# Editing a nanobody against a nucleotidyltransferase domain-containing protein

The target was a nucleotidyltransferase domain-containing protein from the Bacillus cereus group.

Its sequence: MNEKAQKELHTLVKQITNTNQEVVKVILFGSYAYGSPNEDSDFDLCVLVNDTVENVREIRKQIHLSVYEIMETPIDLMVYQVSKFKARASNVVTLEYKIDKEGVVLHGEQ

The starting nanobody, numbered sequentially along the chain: QVQLQESGGGLVQAGGSLRLSCKASGITLTPSVTTWYRQAPGKERELVALIFSGGFATTVDSVKGRFTISRDNVQNTVYLEMNNLKPEDTAVYYCNADVFRTNADYWGQGTQVTVSS

Here is the predicted structure of the unmutated complex.
Amino acid sequence: MNEKAQKELHTLVKQITNTNQEVVKVILFGSYAYGSPNEDSDFDLCVLVNDTVENVREIRKQIHLSVYEIMETPIDLMVYQVSKFKARASNVVTLEYKIDKEGVVLHGEQ
Amino acid sequence: QVQLQESGGGLVQAGGSLRLSCKASGITLTPSVTTWYRQAPGKERELVALIFSGGFATTVDSVKGRFTISRDNVQNTVYLEMNNLKPEDTAVYYCNADVFRTNADYWGQGTQVTVSS
Repeated sequence: MNEKAQKELHTLVKQITNTNQEVVKVILFGSYAYGSPNEDSDFDLCVLVNDTVENVREIRKQIHLSVYEIMETPIDLMVYQVSKFKARASNVVTLEYKIDKEGVVLHGEQ
Repeated sequence: QVQLQESGGGLVQAGGSLRLSCKASGITLTPSVTTWYRQAPGKERELVALIFSGGFATTVDSVKGRFTISRDNVQNTVYLEMNNLKPEDTAVYYCNADVFRTNADYWGQGTQVTVSS
């Protein structure tokens, strides 16, 4: 991963976690995590939030707005309550299973 | 009082190895993003490696395969293991900790690495 991508990813994780107190984990997946990214590749992020959060769509919107002007690399953002992510990840045919097994944890404990 | 202290620098011949340490007090490095930078004389400070709070470690392409960043959460220390050193790696190496849920980051004083040909 080149210096620009590393700096962008660091800035992205910092912005997500500093502006949203309900975020408990940030996981990188997709080509930057397990593939061969090119200049057209997105940062694919899975953000887990406390189960007390009722409106994950609003958190996703807030994160997008907070990072839009500072990122050159496009971002694909998925947001889940922890318990809902775990439920989906228990099924081996889901994307969430792959994220849970193969994703790269940028923030939070395993 | 927060303090980051680098150690492990020195003079080494090309092809040699060094292990730098960044020991923190007053903060915990585990939830922080910790970065190694270097600055050669007359040049701007440049990123070398970083480790995310989740444990993902990465290096820039110019040192890929030669440098490894790691974290020991018990010792509250981040390391930079440098192998196959080259004269162009000569610089002052700094660690930076970007503290979780603050607008504060902290810098160490730096440690000199000199690689002779």

Nothing here was measured: the structures and all effects on binding were computed predictions.

1. We begin in the binder's CDR2 loop, with leucine in place of Phe52. This mutant scored below the starting design, which remained our template, the best design so far. The phenylalanine ring had rested against the target's Leu9, His10, Val13 and Leu106, bridging a helix and a strand. The mutant could not be placed reliably on the target, but a smaller, nonaromatic side chain probably covered that surface less well.

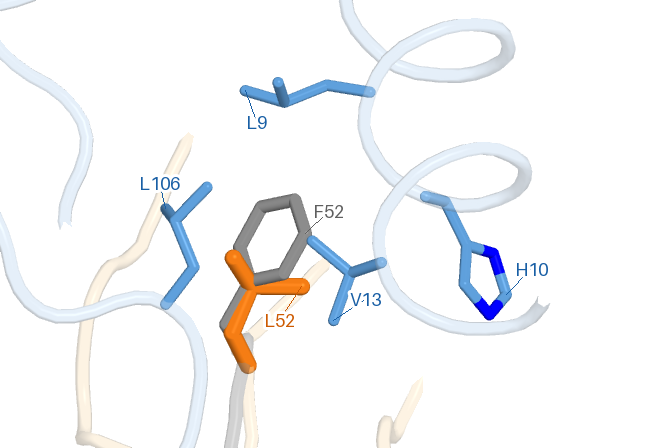
Leucine (orange) in place of Phe52 (gray), laid onto the template's pose, with target residues Leu9, His10, Val13 and Leu106 in blue. Dashes in these pictures mark polar contacts in a single prediction; the description keeps to bonds found in a majority of the models.

2. With valine in place of Leu50, also in CDR2, predicted affinity was lower. Leu50 had touched Gln6 on the target's helix. No dependable arrangement emerged for the mutant, so we can only infer that valine, still hydrophobic but a carbon shorter, lacked the reach.

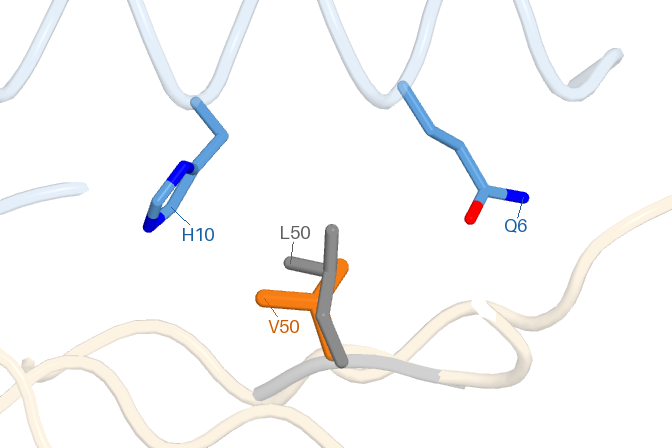
Valine in place of Leu50, with the target's Gln6 and His10.

3. Asparagine in place of Gly54 scored below the template. This CDR2 glycine had formed a backbone-to-backbone hydrogen bond with the target's Leu106. Glycine allows backbone angles that most residues resist, and adding a side chain may have strained or crowded the pairing, although the mutant's position was uncertain.

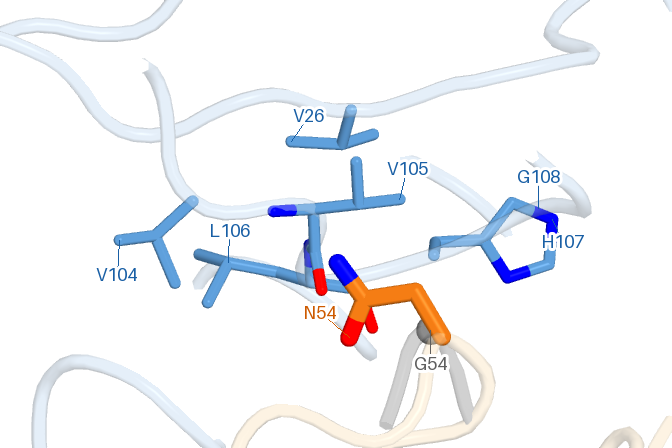
Asparagine in place of Gly54, laid onto the template's pose, near the target's Val104, Val105, Leu106 and His107.

4. Next came aspartate in place of Phe52, and predicted affinity was lower than the template's. The new contacts could not be established. The old ring had met the target's Leu9, His10, Val13 and Leu106, a largely nonpolar patch. A short, charged side chain would likely give up that packing and pay a price for shedding water there.

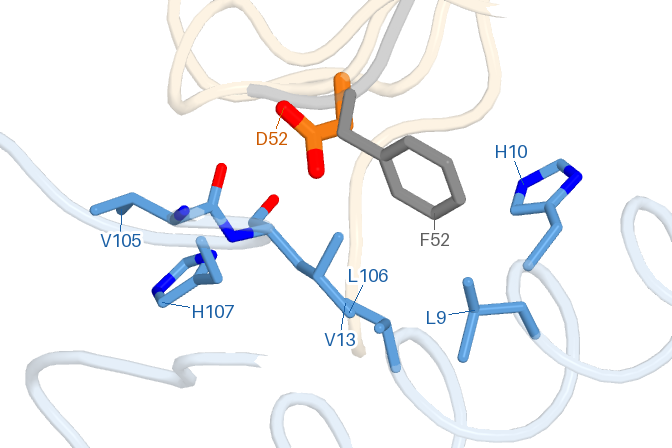
Aspartate in place of Phe52, laid onto the template's pose, among the target's Leu9, His10, Val13 and Leu106.

5. In CDR3, the mutant with asparagine in place of Asp98 scored below the template. Asp98 had lain against the target's His10 and Lys14, hydrogen bonding to the histidine and forming a salt bridge with the lysine. Asparagine has nearly the same shape but no charge, which suggests that the charge mattered, though there was no trustworthy mutant structure to confirm it.

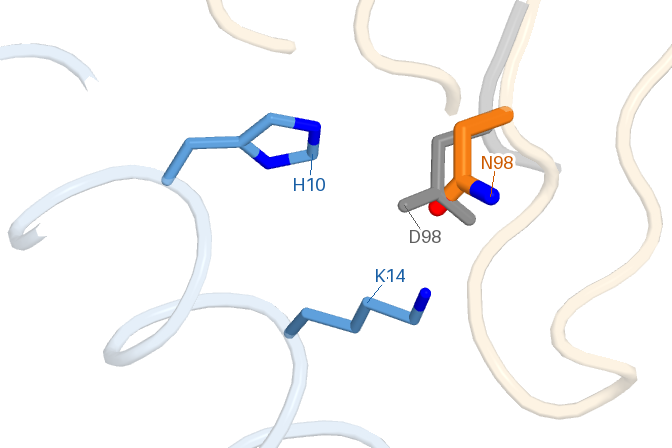
Asparagine in place of Asp98, with the target's His10 and Lys14.

6. Leucine in place of Gly55, in CDR2, gave a lower predicted affinity. The glycine had only grazed the target's Val105, and the mutant's placement was unresolved, so contacts offer little explanation. Perhaps the bulky side chain disturbed the loop where it ran alongside the target's strand.

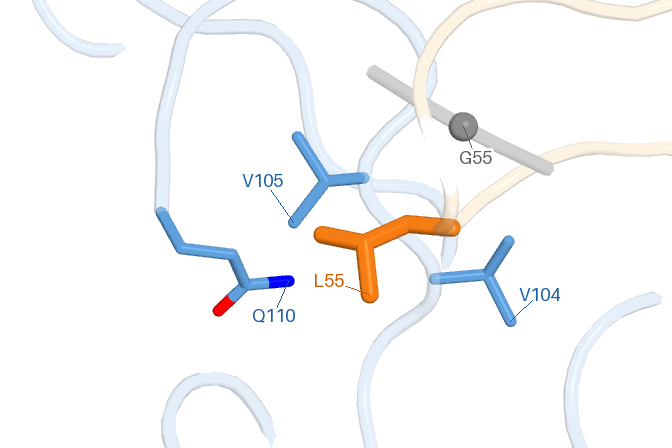
Leucine in place of Gly55, laid onto the template's pose, with the target's Val104, Val105 and Gln110.

7. The next mutant carried isoleucine in place of Thr59, in CDR2, and it scored below the template. Thr59 had hydrogen bonded to the target's Gln6 through its own backbone, something isoleucine could in principle do too. With no reliable picture of the mutant complex, the contacts left this result unexplained.

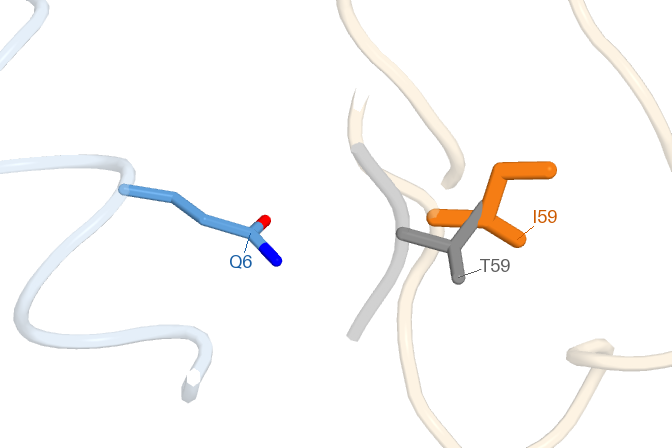
Isoleucine in place of Thr59, beside the target's Gln6.

8. With isoleucine in place of Phe56, predicted affinity came out lower. This CDR2 ring had packed against the target's Met1, Val104 and Leu106. Where isoleucine would sit was unclear, but it is hydrophobic too, so the size and flatness of the ring may have been what counted.

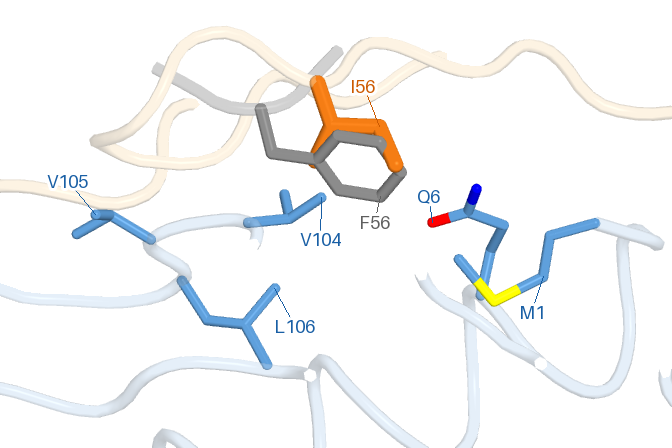
Isoleucine in place of Phe56, near the target's Met1, Val104, Val105 and Leu106.

9. Over in CDR1, tyrosine in place of Val33 scored below the template. The small valine had sat directly against the target's His10. The prediction did not settle on a binding geometry for the mutant; plausibly, a large ring found too little room so close to the helix.

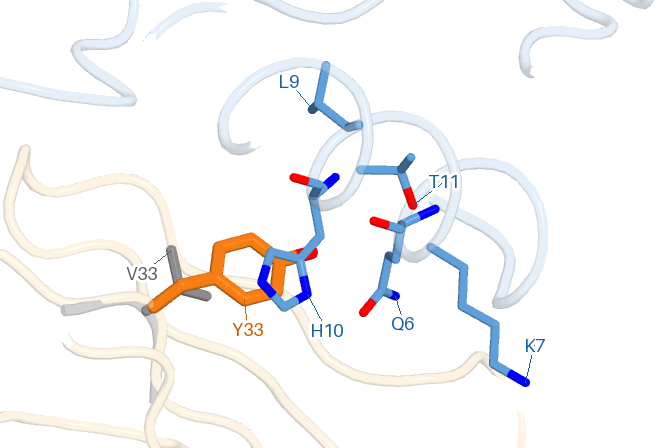
Tyrosine in place of Val33, laid onto the template's pose, with the target's Gln6, Lys7, Leu9, His10 and Thr11.

10. At the same position, isoleucine in place of Val33 scored above the template. Isoleucine kept the contact with the target's His10 and also reached Val13, while the backbone of the binder's framework residue Leu47 gained a hydrogen bond to the target's Glu3. The site apparently had room for an extra carbon, though not for tyrosine's ring. This mutant became the template.

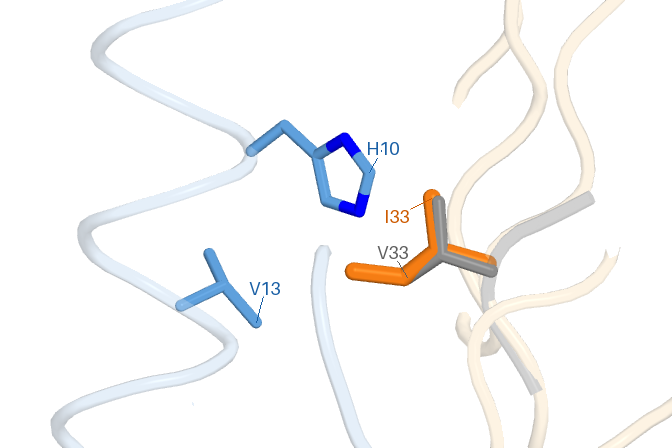
Isoleucine in place of Val33, with the target's His10 and Val13.

11. Histidine in place of Arg101, in CDR3, had a lower predicted affinity than the new template. Arginine had leaned on the target's Gln21 and hydrogen bonded to both its side chain and its backbone, while its own backbone bonded to the target's Asn18. Histidine's contacts were undetermined, but being shorter and usually neutral, it probably could not engage that loop as arginine had.

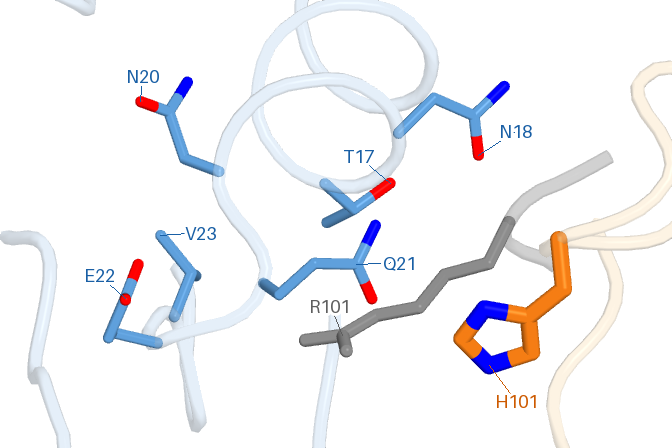
Histidine in place of Arg101, near the target's Thr17, Asn18, Gln21 and Val23.

12. One residue along, asparagine in place of Thr102 scored far below the template. The threonine's backbone had hydrogen bonded to the target's Asn18, and the mutant had no credible bound arrangement. A backbone contact alone does not explain so large a drop. The branched threonine side chain may have helped hold CDR3 in shape.

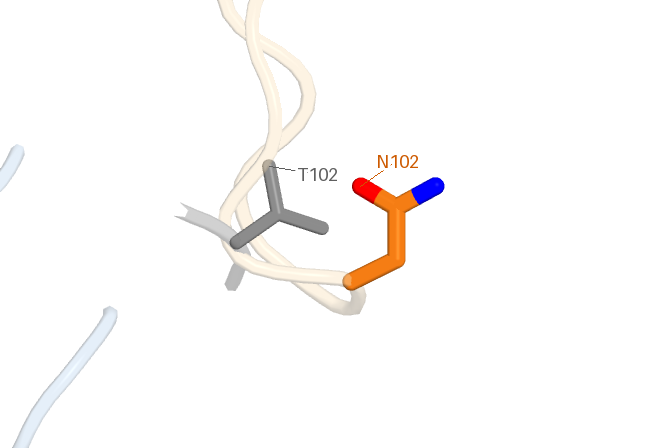
Asparagine in place of Thr102, with no target residue close enough to be drawn.

13. Back in CDR2, with tryptophan in place of Phe52, predicted affinity was far lower. The mutant could not be positioned with confidence, but the larger ring system may have overfilled the space among the target's Leu9, His10, Val13 and Leu106. Taken with leucine and aspartate, this suggested a site closely matched to phenylalanine in both shape and chemistry.

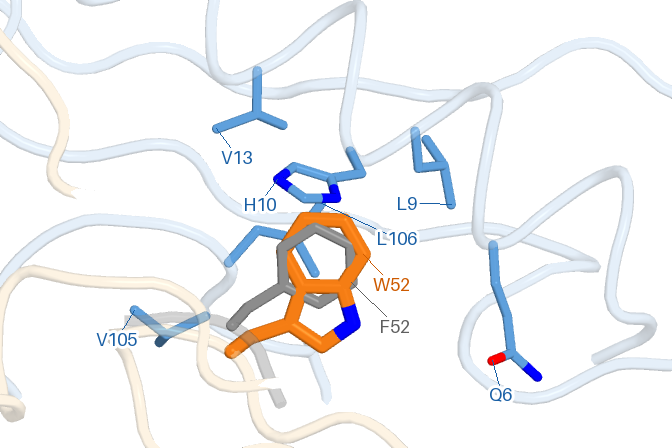
Tryptophan in place of Phe52, among the target's Leu9, His10, Val13 and Leu106.

14. Tyrosine in place of Phe56 scored below the template. The edit added only a hydroxyl to the ring that had contacted the target's Met1, Val104 and Leu106. The new geometry was uncertain, but a polar group might have been poorly accommodated among those nonpolar side chains. Since isoleucine had also lost, a plain phenyl ring seemed preferred.

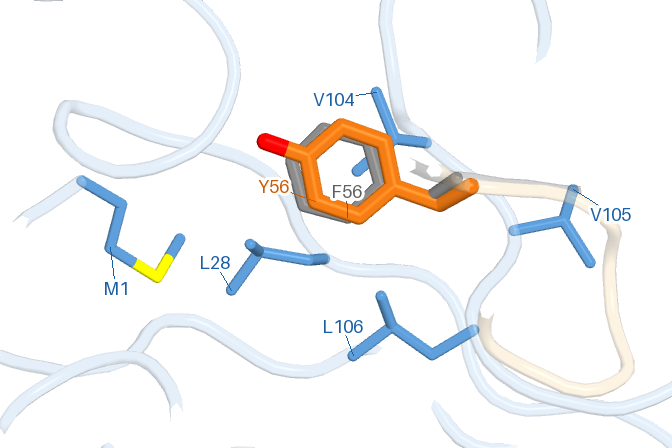
Tyrosine in place of Phe56, with the target's Met1, Leu28, Val104, Val105 and Leu106.

15. In CDR3, with proline in place of Val99, predicted affinity was higher. Valine had made no lasting contact with the target, whereas the proline backbone hydrogen bonded to its Lys14. The binder's Ile33 now also touched that lysine, and its Phe100 exchanged the target's Thr17 for Val13 and Lys14. Proline restricts the backbone and may have set the loop in a shape suited to the helix. The edit joined Ile33 in the template.

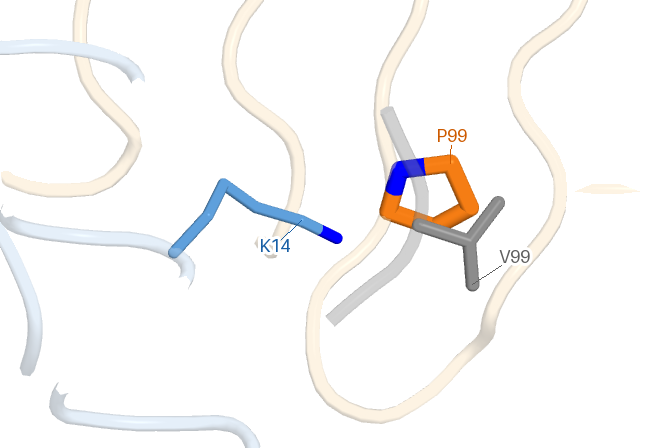
Proline in place of Val99, beside the target's Lys14.

16. Tyrosine in place of Phe100, in CDR3, scored about level with the template. It kept the packing against the target's Val13, Lys14 and His107, added Thr17, and hydrogen bonded to the backbone of Leu106. The binder's Thr102 also gained a backbone hydrogen bond to the target's Lys14. These additions brought no clear benefit, perhaps because the new bonds merely replaced bonds to water. The edit was not kept.

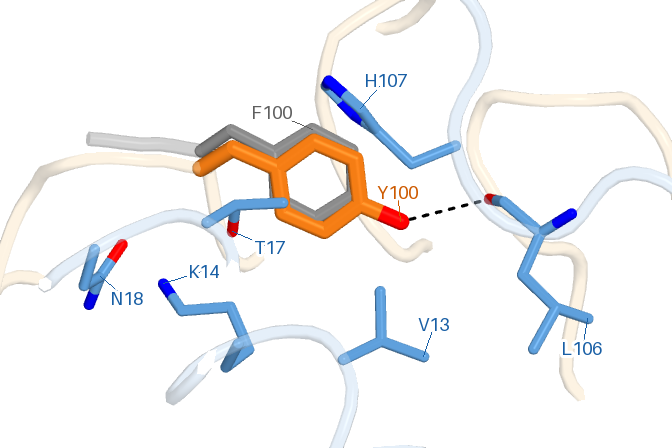
Tyrosine in place of Phe100, with the target's Val13, Lys14, Thr17, Leu106 and His107.

17. The mutant with methionine in place of Thr58, in CDR2, scored far below the template. The compact threonine had nestled against the target's Gln6. No firm placement was found for the mutant, but a long, flexible side chain may have fitted poorly where a short, branched one had sat.

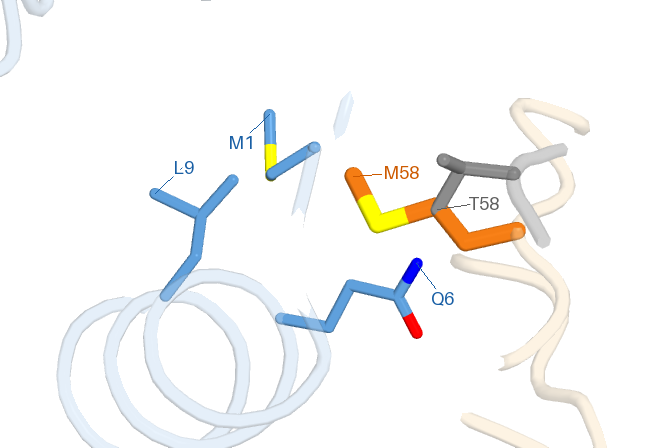
Methionine in place of Thr58, with the target's Met1, Gln6 and Leu9.

18. With glutamate in place of Phe100, predicted affinity was far higher. Glutamate gave up the ring's contacts with the target's Val13 and Lys14, but stayed against His107 and now hydrogen bonded to it. Elsewhere in the binder, Leu50 met the target's His10, Arg101 met its Thr17, and Phe56 formed a backbone-to-backbone hydrogen bond with its Val105. A carboxylate is a good partner for histidine, and this pairing may have let the whole binder seat better than either aromatic ring had. The edit went into the template.

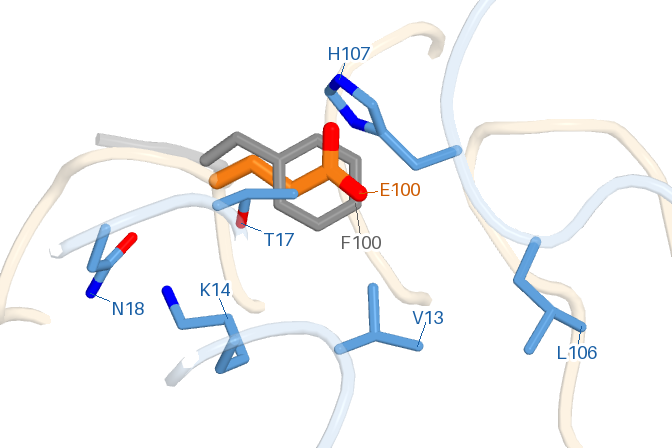
Glutamate in place of Phe100, with the target's Val13, Lys14, Thr17, Leu106 and His107.

19. Lysine in place of Thr58 scored far below that template. Like threonine, lysine touched the target's Gln6. The binder's Phe56 gained contact with the target's Leu28, while the binder's Leu50 lost contact with His10 on the target helix. Those small shifts hardly account for the size of the loss, but together with methionine the result suggested that long side chains did not suit this position. Threonine stayed.

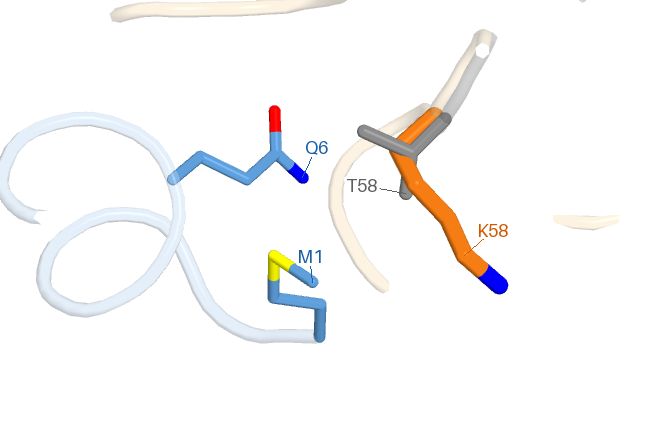
Lysine in place of Thr58, with the target's Met1 and Gln6.

The best design overall therefore carried isoleucine in place of Val33, proline in place of Val99 and glutamate in place of Phe100. It scored far above the starting nanobody, and its interface was predicted with confidence.

Its sequence: QVQLQESGGGLVQAGGSLRLSCKASGITLTPSITTWYRQAPGKERELVALIFSGGFATTVDSVKGRFTISRDNVQNTVYLEMNNLKPEDTAVYYCNADPERTNADYWGQGTQVTVSS

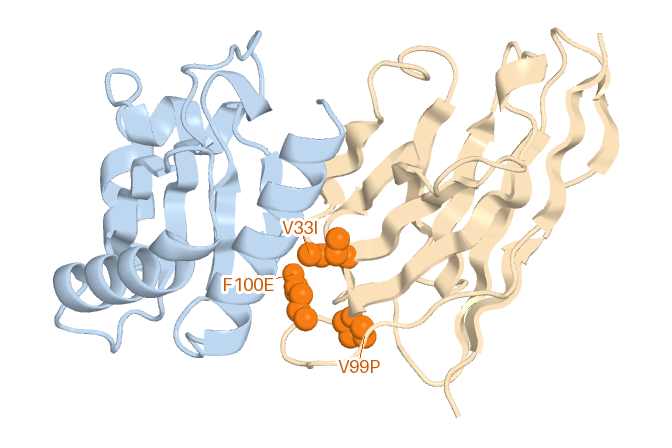
The whole final complex, with the target in pale blue, the binder in pale orange, and the edited side chains Ile33, Pro99 and Glu100 as orange spheres.

So what did this target want from a binder? In CDR2, the predictions favored phenylalanine at position 52, against the target's Leu9, His10, Val13 and Leu106, and again at 56, against its Met1, Val104 and Leu106. They favored glycines at 54 and 55, within a stretch that hydrogen bonded to the backbone of the target's Val105 and Leu106. Along the target's helix, they preferred medium-sized aliphatic side chains, Ile33 and Leu50, against its His10, and a compact Thr58 against its Gln6.

In CDR3, the predictions favored polar partners: Asp98 for the target's His10 and Lys14, Glu100 for its His107, and the long Arg101 for the loop around its Gln21. The binder's Pro99 and Thr102, like Thr59 in CDR2, were preferred even though they bonded to the target through the backbone.

The predictions argued against resizing either phenylalanine or making it more polar, shortening Leu50 or Arg101, neutralizing Asp98, and adding bulk at the glycines or a large ring at 33. Above all, they favored avoiding tryptophan at 52, asparagine at 102 and long side chains at 58.